Engineer: The target, a nuclear transport factor 2 family protein from Weissella minor, presents a sheet where hydrophobic side chains lie among charged ones. How can a 70-residue minibinder cover the first kind while satisfying the second?

The target sequence is MLLNPRYEIIHSYFNAWISRDFTHIDDYFTENCTYRECYGPVYDNLNQIKQWITDTCQTQTVLAWDIHNIETTDQSNIIVTWTFHATTDQSNDLFDGISMISFNQNKMHEVIEYACKHETYHPYQQ

The starting binder is RRELTPEEKEEAEAALLELAKRDPDVAEIYEGLAARGISITDILYIIARVARSDDPDGRAMRRIVFGDEQ

Predicted structure:
């Protein structure tokens, strides 16, 4: 088992969306963290991230945000690969993606998400 | 991570570039990571883990990166 405080922060953040418990959100992000969602929006600081979370939780339920791998690159960025499954009254979203994360000490300072289509297959391919 | 030979890196990168021509998600990931100076080796592993489509170049890349023996 690796004792990596940055990886622990990432797991805690992902799990917070499942539990909807963001009481420790100040521990995850720097005050000036930027967060780019794979949907396109960019949040310029922690207060905007909190507003985004509050607004999103009013309509979206995250059913799963499963981490498949966390690795640190040669440039000291952390790459998280994941599958995301969430619903609203109007949608059911299931897709794979990555987060590229830069830390300042043990808080996330920049997050960039990229989405990718979830695995497909051809059940009747000859 | 298994360590790739120079030949394996070259083959996997060629497959990645062909995949990116057809898959805009892969293209965006590749370009974003490369712009940040992330190495081709890291990019190959990242994309192989996340881009799981049934594209033949995607399958070829994953076989090289993971040492897929079926």
């Amino acid at each position: 088992m690796l004792l990596n405080p940055r990886y622990e922060i990432i797991h805690s953040y992902f799990n917070a969306w499942i539990s909807r418990d963001f009481t420790h959100i100040d521990d995850y992000f720097t005050e000036n963290c930027t967060y780019r969602e794979c949907y396109g929006p960019v949040y310029d600081n922690l207060n905007q991230i909190k507003q985004w979370i509050t607004d999103t939780c009013q309509t979206q339920t995250v059913l799963a945000w499963d981490i498949h791998n966390i690795e640190t690159t040669d440039q000291s960025n952390i790459i998280v690969t994941w599958t995301f499954h969430a619903t609203t009254d109007q949608s059911n979203d299931l897709f794979d993606g990555i987060s590229m994360i830069s830390f300042n000490q043990n808080k996330m300072h920049e997050v960039i998400e990229y989405a990718c289509k979830h695995e497909t297959y051809h059940p009747y391919q000859q | 991570r298994r360590e790739l030979t120079p030949e394996e890196k070259e083959e996997a990168e060629a497959a990645l570039l062909e995949l990116a021509k057809r898959d805009p998600d892969v293209a965006e990931i590749y370009e974003g990571l490369a712009a940040r100076g992330i190495s081709i080796t890291d990019i190959l592993y990242i994309i192989a883990r996340v881009a799981r489509s049934d594209d033949p170049d995607g399958r070829a890349m994953r076989r090289i990166v993971f040492g897929d023996e079926q």

Analyst: All structures and binding effects here are computed, and none of these binders has been made or assayed. Each variant is compared with the incumbent, the best design so far.

Engineer: Take binder aspartate 25 to valine, leucine 33 to valine and isoleucine 46 to alanine. Asp25 meets target Cys116 and the Lys117 backbone; the other two cover target Ile79, Ile98 and Met100.

Analyst: The variant ranks far lower, with no reliable binding mode. Losing a hydrogen bond while shrinking two hydrophobic groups probably leaves too little to hold it.

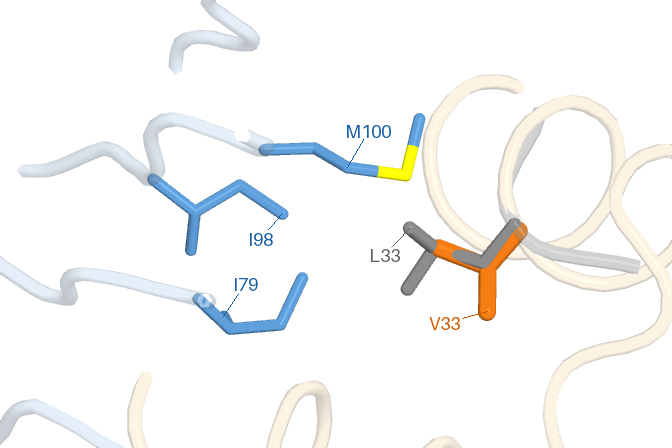
Leucine 33 to valine, overlaid on the incumbent's pose, with the old side chain gray, the new orange, and target Ile79, Ile98 and Met100 blue. Here and below, any dashes link polar atoms that lie close in one sampled model; the description keeps to bonds found in a majority of the models.

Engineer: What about arginine 36 to lysine with serine 39 to valine? Binder Arg36 lies on target Met100 and pairs with Glu110; Ser39 grazes target Asp74.

Analyst: This is predicted to be neutral, so the incumbent stays. Lysine keeps both contacts, apparently supplying similar charge and reach, and valine remains peripheral.

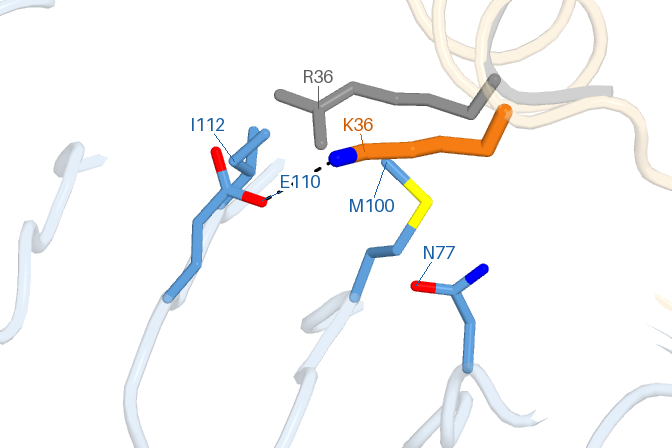
Arginine 36 to lysine beside target Met100 and Glu110.

Engineer: And glutamate 28 to aspartate, arginine 36 to asparagine and valine 50 to serine? On the target, these residues touch Arg36 and Tyr114, Met100 and Glu110, and Asp96 through Ile98, respectively.

Analyst: They are predicted to impair binding severely, and placement becomes uncertain. Shorter side chains may miss both salt bridges, while serine offers little hydrophobic surface.

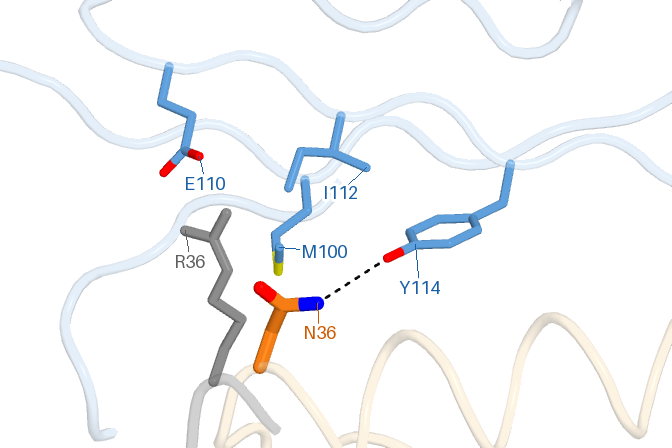
Arginine 36 to asparagine near target Met100 and Glu110.

Engineer: Suppose arginine 36 to lysine accompanies isoleucine 38 to glutamine, in the binder loop resting on target Thr73?

Analyst: That ranks higher and becomes the incumbent. Lys36 preserves arginine's contacts, while Gln38 hydrogen-bonds to target Thr73 and reaches Gln75. These polar contacts may outweigh binder Leu33 leaving target Ile98.

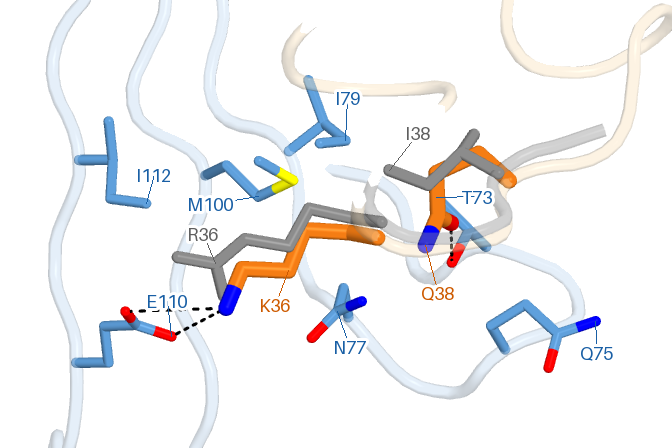
Arginine 36 to lysine and isoleucine 38 to glutamine, with target Thr73, Gln75, Met100 and Glu110.

Engineer: Consider arginine 1 to glutamine, glutamine 38 to isoleucine and aspartate 42 to isoleucine. Arg1 pairs with target Glu71, the others touch target Thr73, and Asp42 also bonds to the target's Asp74 backbone.

Analyst: A much weaker binder is expected, without a dependable pose. Removing a salt bridge and hydrogen bonds together could explain it, but no single substitution can be blamed.

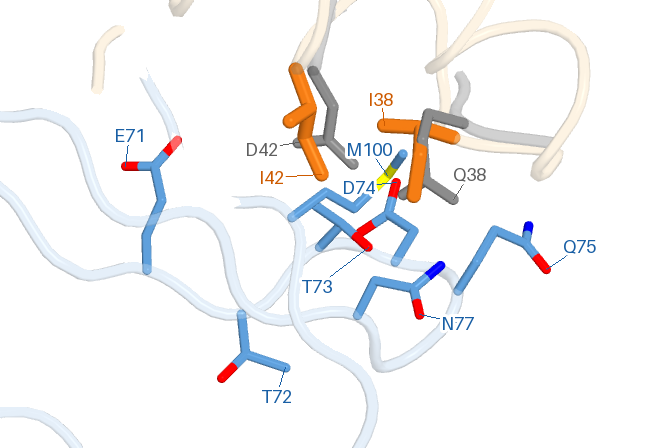
Glutamine 38 to isoleucine and aspartate 42 to isoleucine, overlaid on the incumbent's pose near target Thr73, Asp74 and Gln75.

Engineer: In helix 2, what of isoleucine 29 to alanine, glycine 32 to aspartate and leucine 33 to glycine? Ile29 contacts target Tyr114, Leu33 contacts target Met100, and Gly32 skims both.

Analyst: The set is predicted to be strongly deleterious, leaving no convincing complex. It likely strips away packing, puts charge beside a hydrophobic patch and loosens the helix.

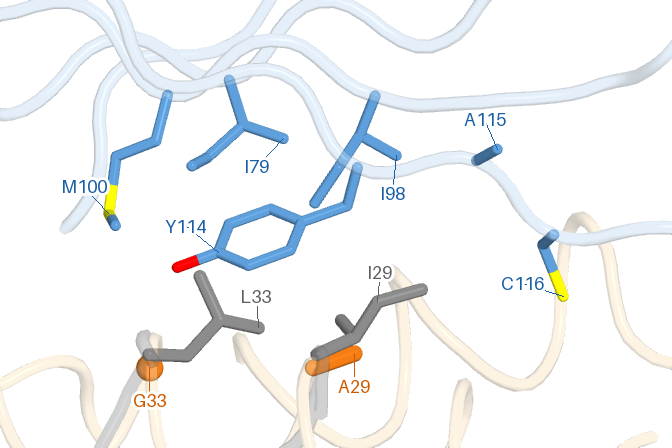
Isoleucine 29 to alanine and leucine 33 to glycine, overlaid on the incumbent's pose near target Met100 and Tyr114.

Engineer: How about aspartate 25 to glutamate, glutamate 28 to asparagine and aspartate 55 to histidine? Asp25 holds the target's Lys117 backbone, Glu28 pairs with target Arg36, and Asp55 has no regular partner.

Analyst: This ranks much lower. Glu25 retains the hydrogen bond and His55 reaches target Tyr124, but Asn28 loses the salt bridge. That loss, or extra length at 25, may be responsible.

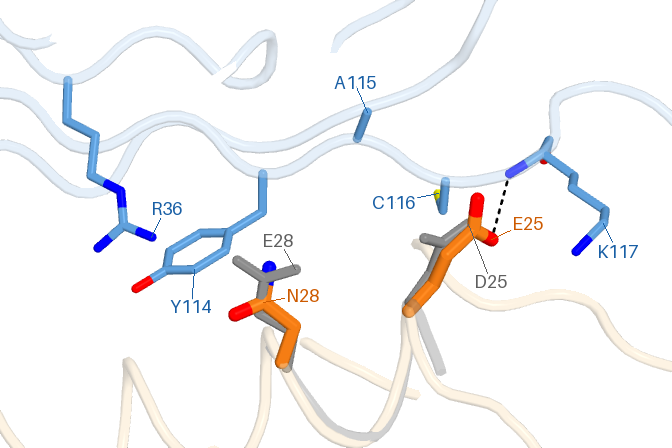
Aspartate 25 to glutamate and glutamate 28 to asparagine, with target Arg36, Tyr114 and Lys117.

Engineer: Those two binder positions change again in aspartate 25 to proline and glutamate 28 to methionine, joined by arginine 52 to phenylalanine. Loop residue Arg52 pairs with target Asp96. What follows?

Analyst: Binding is predicted to suffer greatly, and no clear pose emerges. The replacements cannot form salt bridges, and proline lacks a hydrogen-bonding side chain, so polar anchoring probably fails.

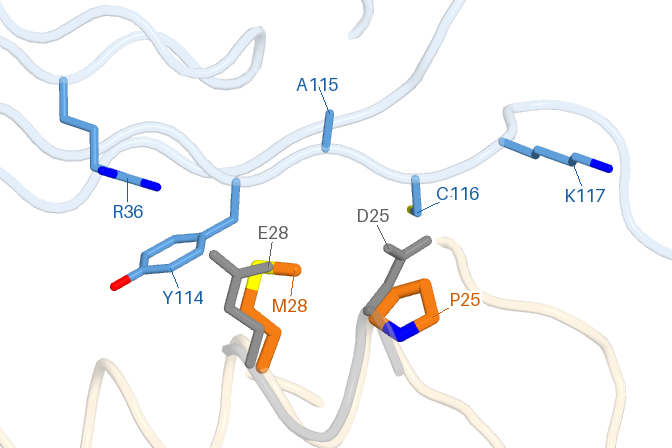
Aspartate 25 to proline and glutamate 28 to methionine near target Arg36, Cys116 and Lys117.

Engineer: What about leucine 33 to phenylalanine with aspartate 54 to glutamate? Leu33 sits against target Met100; Asp54 brushes target Glu119.

Analyst: The pair ranks far lower. Yet Phe33 spans target Ile79, Ile98, Met100 and Tyr114, and Glu54 meets target Tyr121 and His122. The contacts do not explain this result.

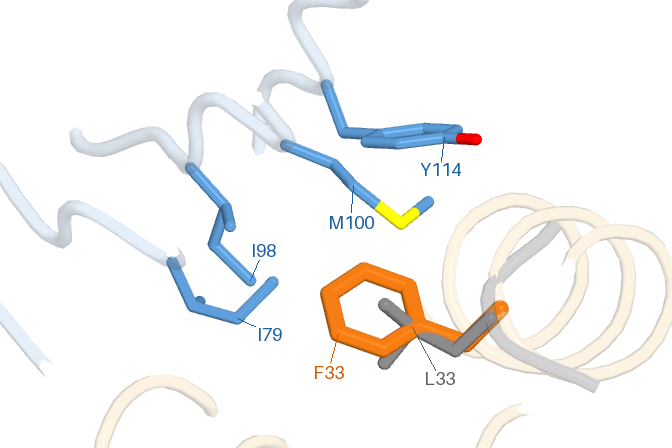
Leucine 33 to phenylalanine among target Ile79, Ile98, Met100 and Tyr114.

Engineer: And arginine 1 to tyrosine, arginine 49 to leucine and arginine 52 to phenylalanine? Arg1 and Arg49 pair with target Glu71, Arg52 with target Asp96.

Analyst: This is expected to be a far weaker binder. Phe52 finds target Cys116, but those salt bridges vanish, suggesting that packing cannot replace charge pairing here.

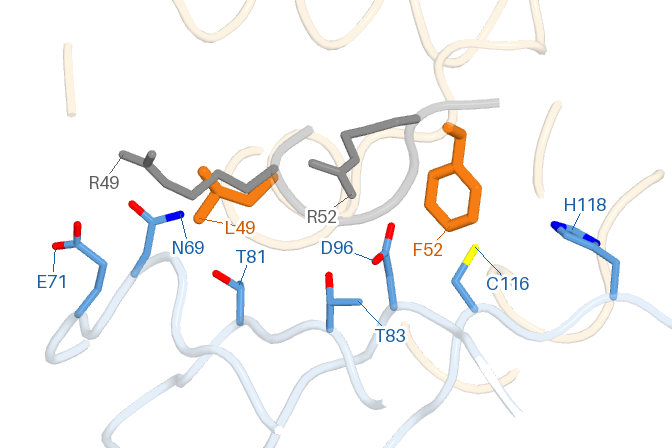
Arginine 52 to phenylalanine and arginine 49 to leucine, with target Glu71, Asp96 and Cys116.

Engineer: Take isoleucine 29 to threonine, arginine 49 to lysine and arginine 52 to histidine, where the target partners include Tyr114, Glu71 and Asp96, respectively.

Analyst: They are predicted to be highly deleterious, with the docking unresolved. Plausibly, threonine is too polar, lysine pairs differently, or mostly neutral histidine gives up a salt bridge.

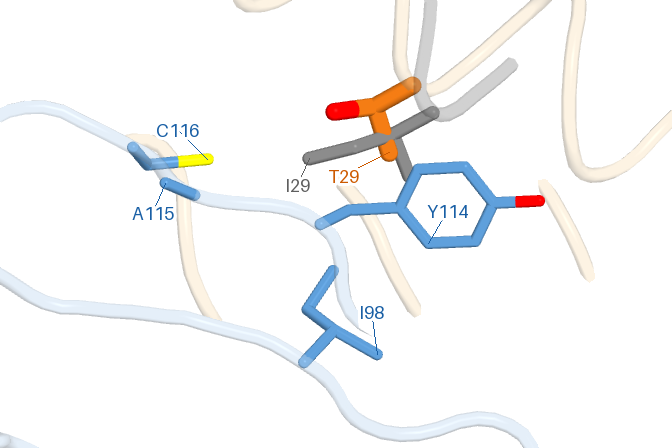
Isoleucine 29 to threonine near target Tyr114 and Cys116.

Engineer: What of glycine 37 to asparagine, glutamine 38 to isoleucine and aspartate 42 to isoleucine? Gly37 grazes target Gln75, Gln38 bonds to target Thr73, and Asp42 adjoins target Asp74.

Analyst: They are predicted to improve binding and all carry forward. The Asn37 backbone bonds to target Gln75, the isoleucines cover target Thr73 through Gln75, and binder Ser39 gains hydrogen bonds to target Asp74. Removing repulsion between neighboring aspartates may help. Both isoleucines also appear in the low-ranking variant with Gln1, so context evidently matters.

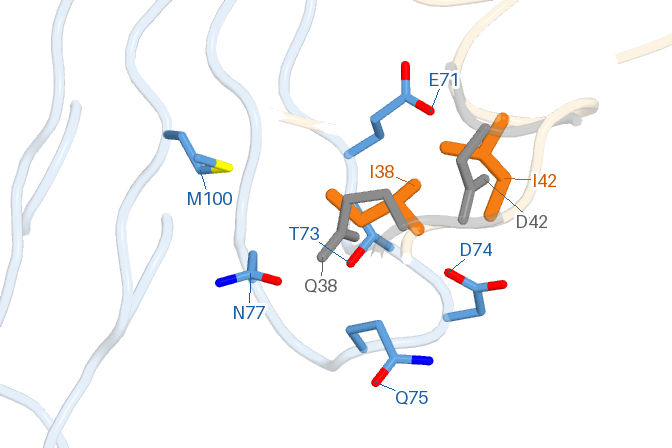
Glutamine 38 to isoleucine and aspartate 42 to isoleucine beside target Thr73, Asp74 and Gln75.

Engineer: How about isoleucine 29 to glutamine with valine 50 to isoleucine? Ile29 now touches target Tyr114 and Cys116; Val50 nestles against target Thr81, Asp96, Gly97, Ile98 and Cys116.

Analyst: The variant ranks far lower and cannot be placed reliably. Glutamine may be too polar for its patch, or isoleucine too large for its hollow.

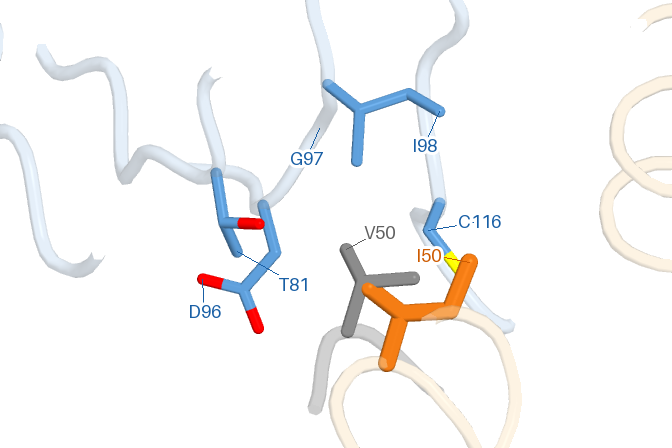
Valine 50 to isoleucine, overlaid on the incumbent's pose near target Thr81, Gly97 and Ile98.

Engineer: Consider arginine 1 to lysine, aspartate 25 to histidine and isoleucine 29 to lysine. Their present target partners include Glu71, the Lys117 backbone and Tyr114, respectively.

Analyst: Much weaker binding is expected, with no settled orientation. Histidine may disrupt the backbone bond, and Lys29 would bring charge onto hydrophobic surface.

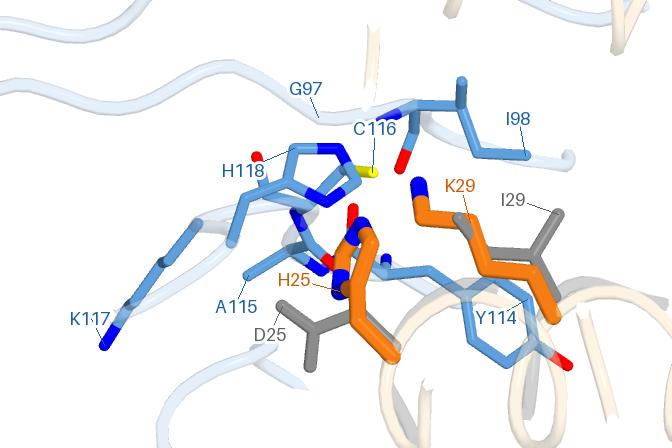
Aspartate 25 to histidine and isoleucine 29 to lysine, overlaid on the incumbent's pose near target Tyr114, Cys116 and Lys117.

Engineer: And aspartate 25 to glutamate with asparagine 37 to aspartate? Asp25 lies along target Ala115 through Lys117; Asn37 bonds to target Gln75.

Analyst: These are predicted to impair binding sharply. Glu25 keeps its hydrogen bond but leaves Ala115, Asp37 loses its bond, and binder Ile29 and Val50 lose target Cys116. The longer acid may displace its neighbors, though Asp37 could also contribute.

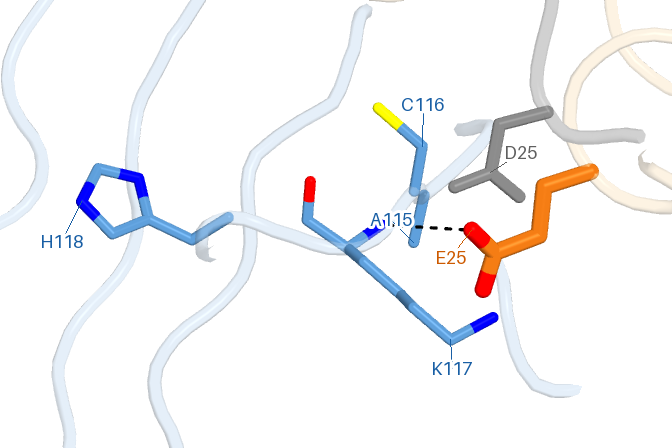
Aspartate 25 to glutamate beside target Ala115, Cys116 and Lys117.

Engineer: What about glutamate 28 to alanine, isoleucine 46 to threonine and valine 50 to glutamate? Glu28 pairs with target Arg36, while the others, in helix 3, share target Ile98.

Analyst: That ranks much lower, lacking a trustworthy pose. Likely costs are a missing salt bridge, poorer hydrophobic cover and a new acid near target Asp96.

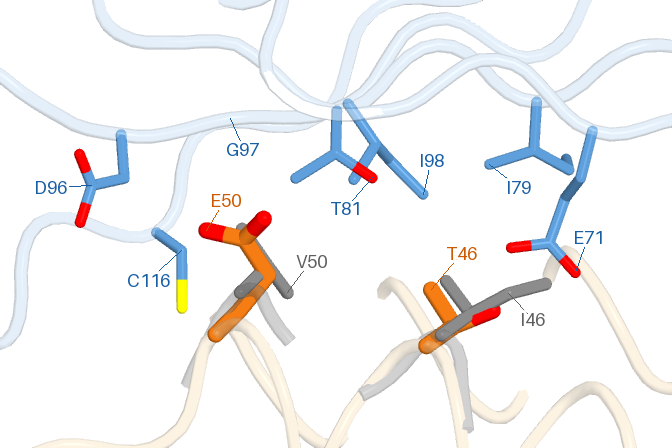
Valine 50 to glutamate and isoleucine 46 to threonine, overlaid on the incumbent's pose near target Ile79, Asp96 and Ile98.

Engineer: Take arginine 1 to glutamine, tyrosine 45 to arginine and glutamate 69 to asparagine. Only Arg1 has a steady partner, target Glu71.

Analyst: The combination is predicted to be beneficial and becomes the incumbent. Arg45 takes over the Glu71 salt bridge, while binder Gln1 and Asn69 make no lasting contact. A helix may present the charge more steadily than a chain end, although that effect is not isolated.

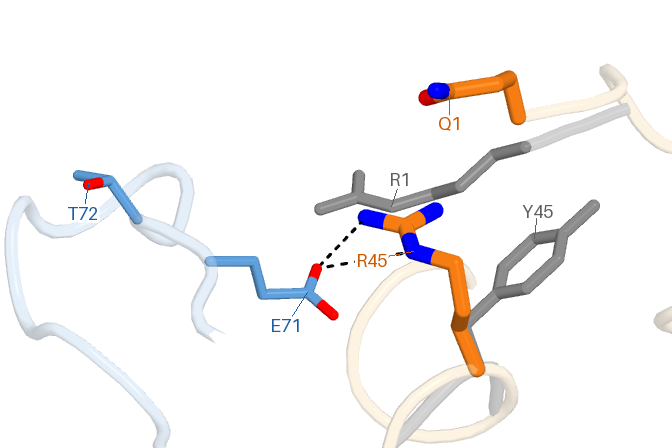
Arginine 1 to glutamine and tyrosine 45 to arginine near target Glu71 and Thr72.

Engineer: What of arginine 22 to lysine, glutamate 28 to methionine and valine 50 to threonine? Arg22 touches target Tyr121, Glu28 meets target Arg36 and Tyr114, and Val50 sits over target Gly97.

Analyst: This ranks far lower. Lys22 disengages, Met28 keeps only Tyr114, and Thr50 retains just target Gly97 and Ile98. Binder Asp25 loses its hydrogen bond and Arg52 its salt bridge, suggesting that this whole side loosens.

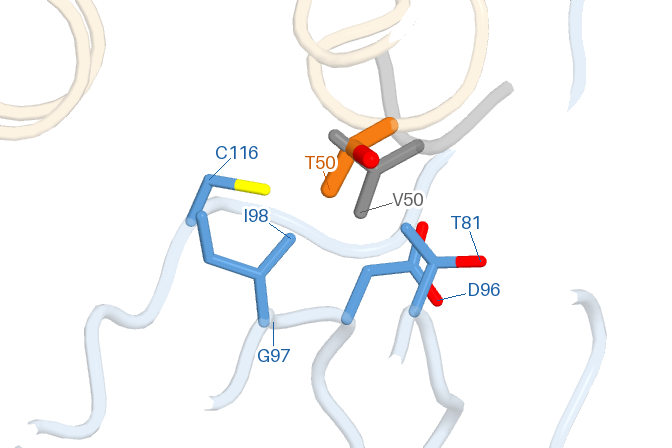
Valine 50 to threonine among target Thr81, Asp96, Gly97, Ile98 and Cys116.

Engineer: Which design is best overall?

Analyst: The incumbent, which ranks far higher than the start. It carries Gln1, Lys36, Asn37, Ile42, Arg45 and Asn69, with position 38 back to isoleucine.

Its sequence is QRELTPEEKEEAEAALLELAKRDPDVAEIYEGLAAKNISITIILRIIARVARSDDPDGRAMRRIVFGDNQ

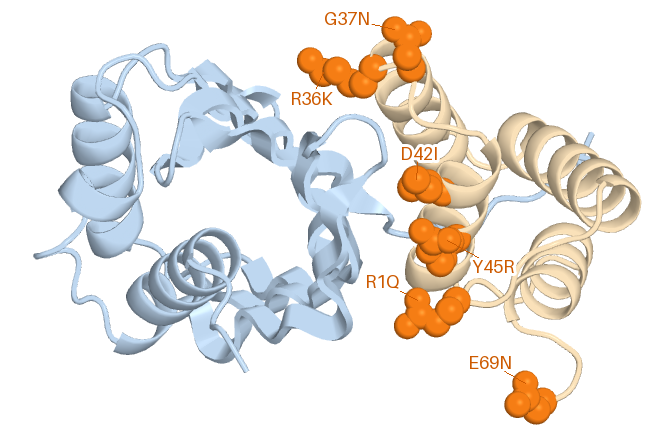
The final complex, with the target pale blue, the binder pale orange and side chains that differ from the start as orange spheres.

Engineer: What does this target want from a binder?

Analyst: The predictions favor a hydrophobic center, with binder Ile29 on target Tyr114 and Cys116, Ile46 on target Ile79 and Ile98, and compact Val50 over target Gly97. Around it they favor complementary charges: Glu28 for target Arg36, lysine or arginine at 36 for target Glu110, Arg45 and Arg49 for target Glu71, and Arg52 for target Asp96. At the edges, short Asp25 bonds to the target's Lys117 backbone, while binder Asn37, Ile38, Ser39 and Ile42 bring hydrogen bonds and packing to target Thr73 through Gln75.

Because the substitutions come in groups, individual preferences remain inferences. Still, the predictions argue against making the center polar, resizing binder positions 25, 33 or 50, placing an acid beside target Asp74, and removing a salt bridge without supplying another.